Changing a minibinder against a pentapeptide repeat protein

The target was a pentapeptide repeat-containing protein from Bacillota.

Target sequence: MINMKKFEQKELDLLIRNHNLYMDSVNKNDVEGKRLILDEVDFSDNDLSQLNFVDVYITDSIFNNAVFENANFGGAKLYGCEFNNITFKNVNLGKAELDSSKIVNSIFINCTLIKVGSNEAFFEDLCFQNCRLDDVFSNSMIKNILFEECDFKGVEFWQCIISNLKFKNSKFKVTDIIKNINRGTLEQPLIINGDDAIRFFKEKSELV

Starting minibinder: MRPDWNPYEAVLKAKAGLAKRGLRLEDVPDLFDRFFSQVKGIDVDSPEFQDLLNQFLEDVDEEQQ

All structures and binding effects described here came from computational predictions, not from measurements.

The first variant made three changes to the starting binder, Met1→Lys, Arg2→Val and Lys15→Tyr, and the result was a large predicted loss. No reliable bound structure emerged. Met1 and Arg2 had made little or no contact, whereas Lys15, in the first helix, had formed salt bridges with the target's Asp39, Glu40 and Asp60. Taking a positive charge away from that acidic cluster was the likeliest cause, though the changes were not separated.

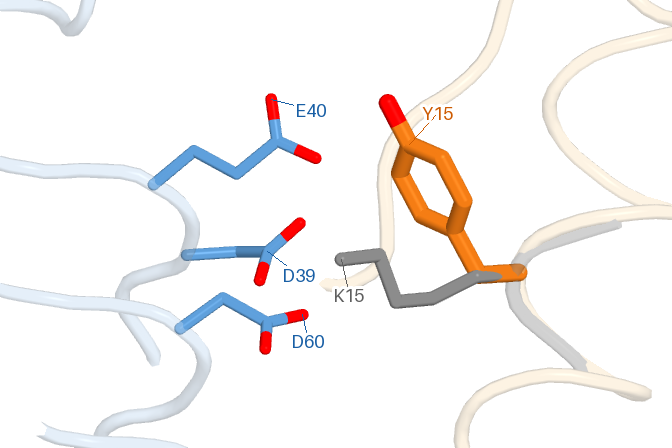
Lys15→Tyr laid onto the earlier pose, with the old side chain gray, the new one orange, and target residues Asp39, Glu40 and Asp60 blue. Throughout, dashed lines are the polar contacts of just the one model drawn; a bond that most other predictions lack is treated as absent in the text.

Asp33→Val, in the binder's second helix, improved predicted binding. The aspartate had only grazed the target's Arg35, while valine rested against both Arg35 and Tyr57, probably because a small nonpolar group suits an aromatic ring and an arginine's hydrocarbon stem. Nearby, binder Asp30 gained a salt bridge to Arg35, Leu25 and Phe32 reached target Ile37, and Phe36 lost contact with target Lys77. This variant became the template, the best design so far, on which further changes were made.

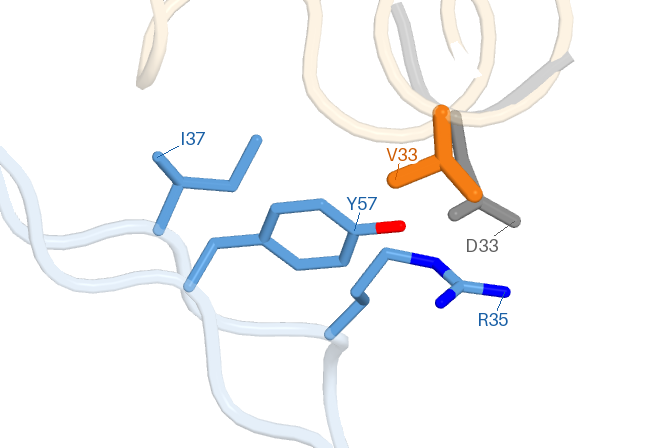
Asp33→Val with target residues Arg35, Ile37 and Tyr57.

For Asp4→Ser, Pro7→Leu and Phe36→Trp together, the predicted effect was strongly negative, and the binder could not be placed with confidence. Pro7 had sat against the target's Tyr79 and Asp99, and Phe36 against its Tyr57 and Tyr79. Larger side chains may have crowded these spots, or losing proline may have loosened the start of the first helix, but no single change could be blamed.

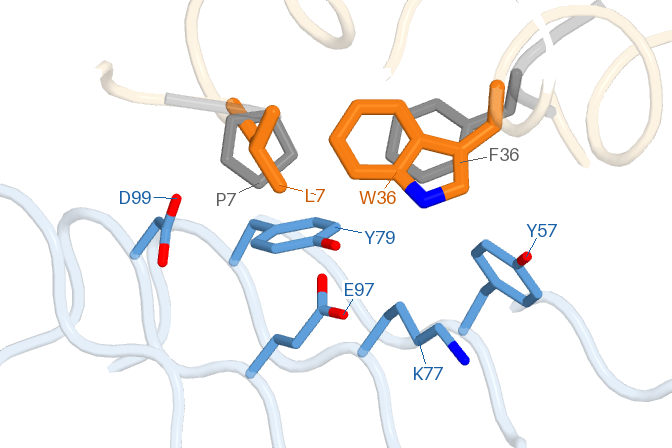
Phe36→Trp and Pro7→Leu with target residues Tyr57, Lys77, Tyr79, Glu97 and Asp99.

Pairing Lys15→Thr with Leu25→Asp sharply reduced predicted binding and left no dependable model of the complex. Threonine is short and uncharged, so it could not replace the lysine's salt bridges. Loop residue Leu25 had lain against the target's Ile37 and Asp39, where an aspartate would be expected to lose nonpolar contact and meet repulsion. Either change could have been responsible.

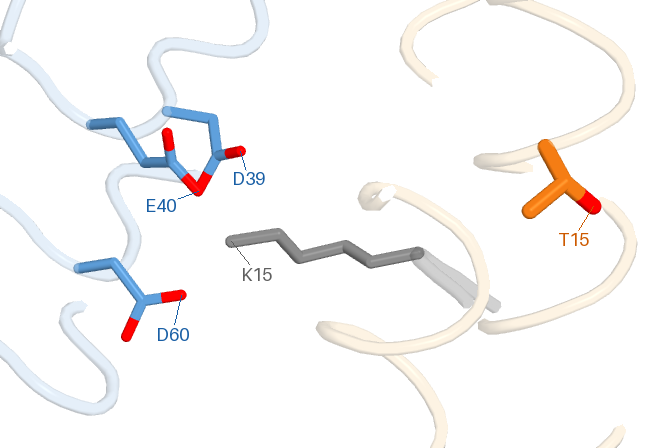
Lys15→Thr laid onto the earlier pose, beside target residues Asp39, Glu40 and Asp60.

Asp51→Ala, in the third helix, left predicted binding essentially unchanged. Neither side chain made lasting contact with the target. Some contacts shifted elsewhere, including loss of the salt bridge from binder Asp30 to target Arg35, without an evident net effect. The template kept Asp51.

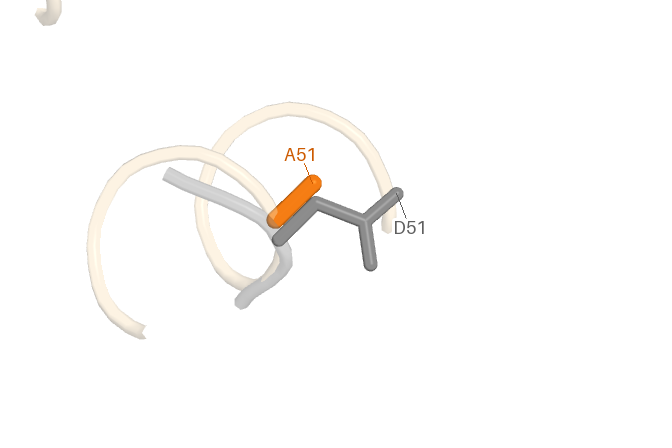
Asp51→Ala, with no target residue close enough to draw.

The next variant combined Met1→Arg, Lys20→Ala and Lys40→Arg, giving a predicted gain and a new template. Lys40, in a loop, had held no steady contact, but Arg40 formed a salt bridge with the target's Glu97, plausibly through arginine's longer reach and broader charged tip. Arg1 only brushed target Trp158, and position 20 stayed off the interface. The new bridge was the simplest explanation, although it was not tested alone.

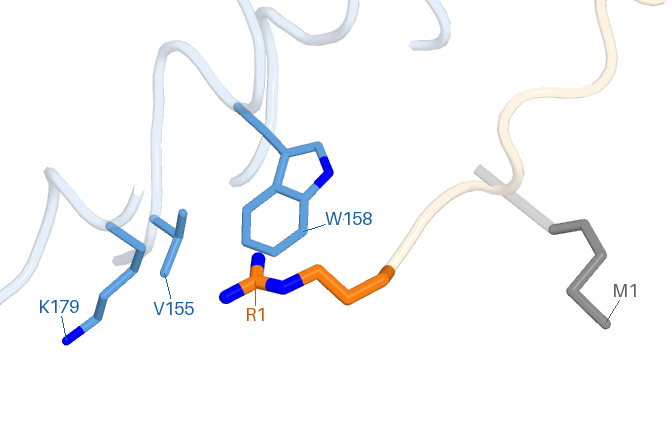
Met1→Arg, with the old binder laid onto the new pose, near target residues Val155, Trp158 and Lys179.

With Ser37→Asp, in the second helix, the predicted effect was neutral. Serine had no regular partner on the target, and aspartate only just reached its Tyr57, apparently too lightly to matter. The change was not kept.

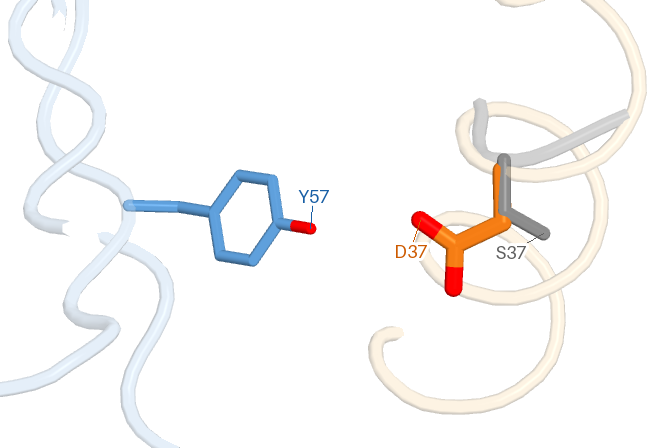
Ser37→Asp beside target residue Tyr57.

Asp45→Asn brought neither a predicted gain nor a loss. It removed a negative charge from a binder loop that did not engage the target before or after, and the template stayed as it was.

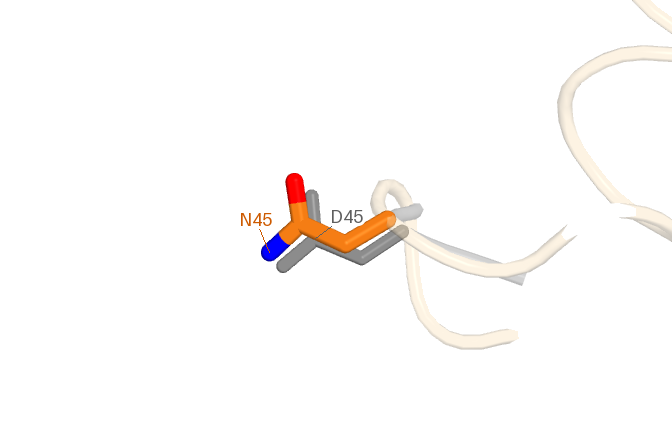
Asp45→Asn, with no target residue near enough to be shown.

Tyr8→Phe, in the first helix, produced a large predicted loss, with no convincing bound arrangement. Tyr8 had nestled against the target's Asp60, Tyr79, Gly80 and Ser100 while hydrogen bonding to Asp60. Phenylalanine keeps the ring and lacks only the hydroxyl, so this single change pointed to the hydrogen bond as an anchor. Without it, the ring may have covered a charged group while offering it no polar partner.

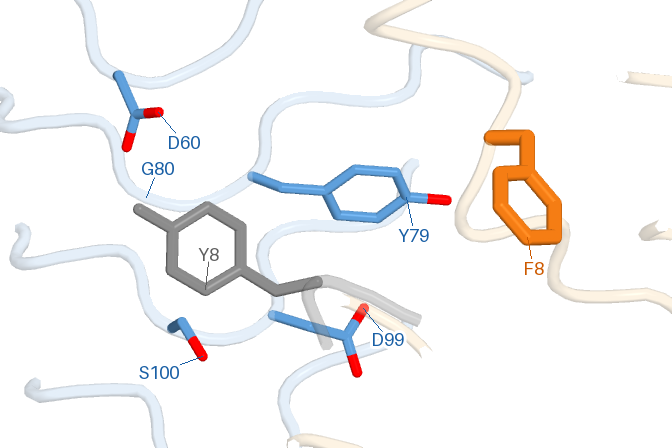
Tyr8→Phe laid onto the earlier pose, among target residues Asp60, Tyr79, Gly80, Asp99 and Ser100.

When Val28→Lys was combined with Ser37→Asp, predicted binding stayed about the same. Loop position 28 found no stable partner with either side chain, and Asp37 again merely skimmed the target's Tyr57. Neither change entered the template.

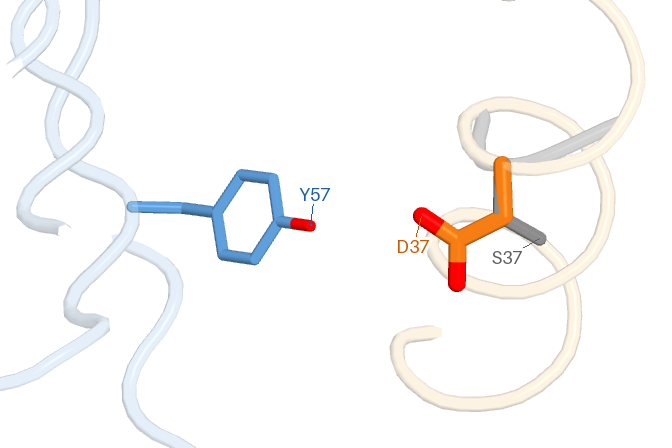
Ser37→Asp in the paired variant, with target residue Tyr57.

Val33→Asp together with Phe36→Leu had no clear predicted effect and was not carried forward. Leucine preserved the contacts with the target's Tyr57 and Tyr79. Unlike in the starting design, Asp33 now lay against target Arg35 and Tyr57, forming a salt bridge with the first and a hydrogen bond with the second. Position 33 thus seemed able to use polar chemistry too, perhaps depending on its neighbour at 36.

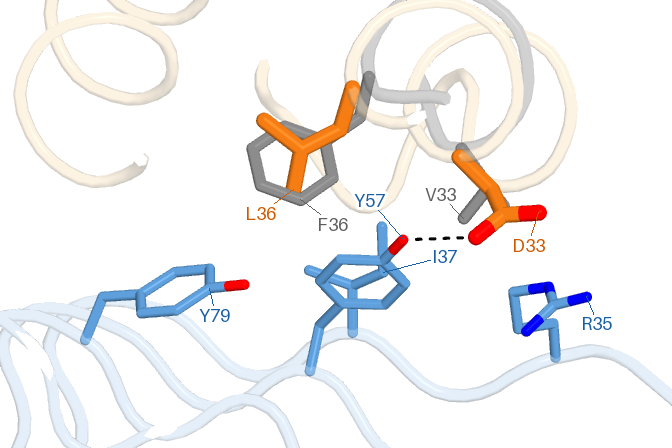
Val33→Asp and Phe36→Leu with target residues Arg35, Ile37, Tyr57 and Tyr79.

After Asp4→Gly, in the binder's opening loop, predicted binding was unchanged. The aspartate's hydrogen bond to target Asn139 gave way to glancing contacts with Asn119 and Asn139, and binder Pro3 lost its backbone hydrogen bond to Asn119. These bonds appeared dispensable, but the template was not replaced.

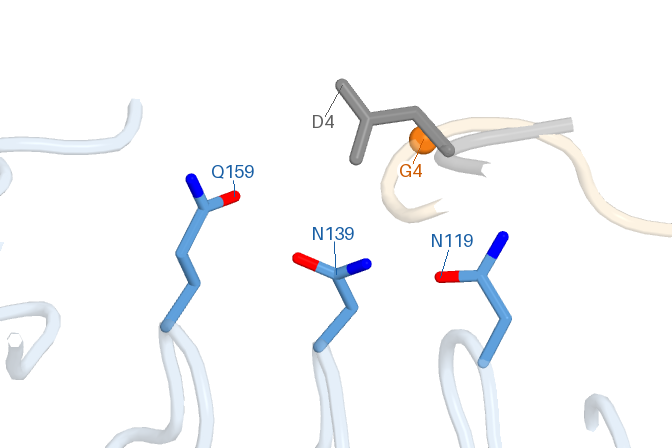
Asp4→Gly with target residues Asn119, Asn139 and Gln159.

Making Asp4→Gly and Phe36→Leu together improved predicted binding, and both entered the template. Gly4 now hydrogen bonded through its backbone to the target's Asn119, as Pro3 had done before. Leu36 touched target Tyr57 without reaching Tyr79, and binder Phe32 lost its contact with Tyr57. Since glycine alone had been neutral, the leucine seemed necessary for the predicted gain, perhaps letting a more flexible loop settle differently. The contacts alone did not explain it.

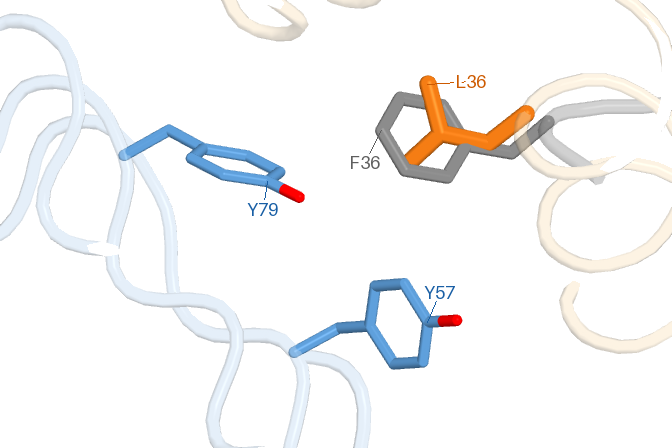
Phe36→Leu with target residues Tyr57 and Tyr79.

The predicted effect of Asn6→His, just before the first helix, was negative. Asparagine had hydrogen bonded to the target's Ser100 and Glu120, while histidine retained only Glu120, and binder Trp5 lost its backbone bond to target Asn119. Binder Arg2 picked up contacts with target Asn139, Gln159 and Pro189, apparently without compensating. The compact amide probably fitted this polar spot better than a ring, and Asn6 stayed.

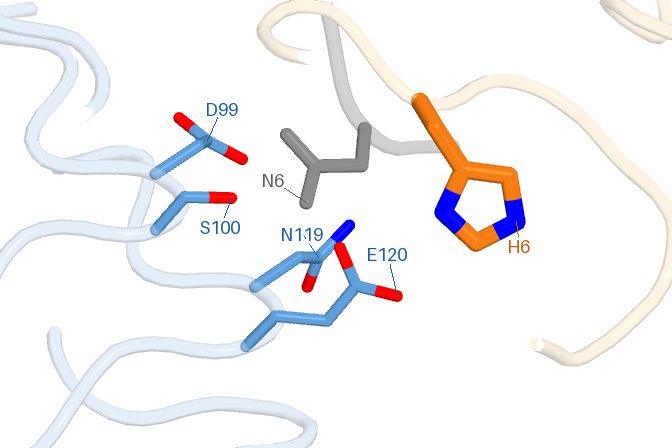
Asn6→His with target residues Asp99, Ser100, Asn119 and Glu120.

A variant carrying Arg2→Lys and Lys15→Glu showed a large predicted loss and yielded no trustworthy complex. The first change conserved the charge of a residue that scarcely met the target's Asn119. The second put a negative charge where lysine had paired with target Asp39, Glu40 and Asp60, making repulsion there the more plausible cause.

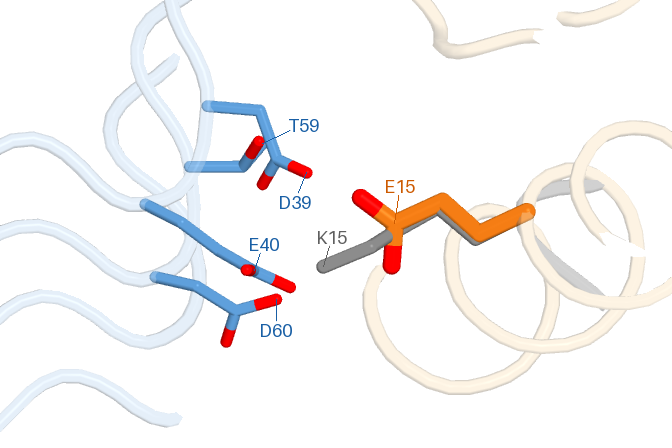
Lys15→Glu laid onto the earlier pose, with target residues Asp39, Glu40, Thr59 and Asp60.

Arg1→Met made no appreciable difference to predicted binding. In the current template Arg1 formed a salt bridge with the target's Asp99, whereas methionine made no steady contact. A bridge at a presumably mobile chain end may have been worth little. The template retained Arg1.

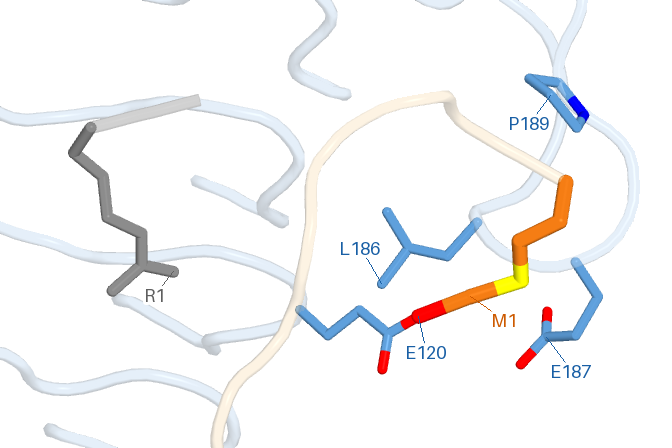
Arg1→Met, with the old binder laid onto the new pose, near target residues Glu120, Leu186, Glu187 and Pro189.

Arg1→Glu with Glu9→Gly left predicted binding about level, and neither was adopted. Glu1 gave up the bridge to target Asp99 and lightly touched Trp158. Gly9 removed a negative charge close to target Glu120, and binder Asn6 gained a hydrogen bond to the backbone of target Asn119. Any relief from repulsion may have been offset by glycine's tendency to weaken a helix.

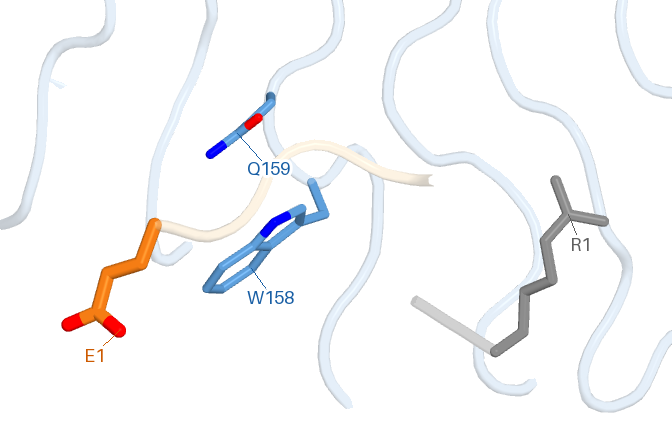
Arg1→Glu, with the old binder laid onto the new pose, near target residues Trp158 and Gln159.

The best design overall carried Met1→Arg, Asp4→Gly, Lys20→Ala, Asp33→Val, Phe36→Leu and Lys40→Arg. It showed a large predicted gain over the start, with a confidently modelled interface.

Final sequence: RRPGWNPYEAVLKAKAGLAARGLRLEDVPDLFVRFLSQVRGIDVDSPEFQDLLNQFLEDVDEEQQ

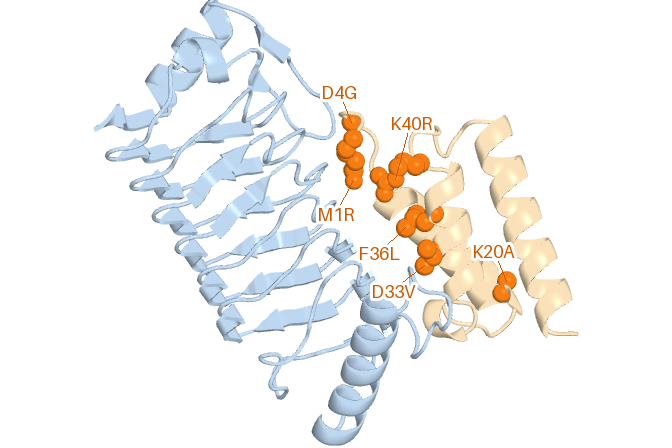
The whole final complex, with the target pale blue, the binder pale orange, and side chains that differ from the start as orange spheres.

Against this target, the predictions favored a polar core in and just before the binder's first helix. The clearest needs were tyrosine at 8, offering its hydroxyl to target Asp60, and asparagine at 6, linking target Ser100 and Glu120. Lysine at 15 matched the target's Asp39, Glu40 and Asp60, and every variant replacing it suffered a large predicted loss, though each also carried other changes.

Around that core, the predictions favored modest nonpolar side chains: Pro7 and Val11 on target Tyr79, Leu25 and Pro29 along target Asp39 and Ile37, and Val33 and Leu36 on target Tyr57. Aspartate was also tolerated at 33 alongside Leu36. Arginine at 40, reaching target Glu97, and glycine at 4, bonding to target Asn119, each belonged to a favorable combination, while changes at 1, 28, 37, 45 and 51 seemed to matter little. The predictions argued against removing the Tyr8 hydroxyl or putting histidine at 6 and, less directly, against acidic residues at 15 or 25 and extra bulk at 7 and 36.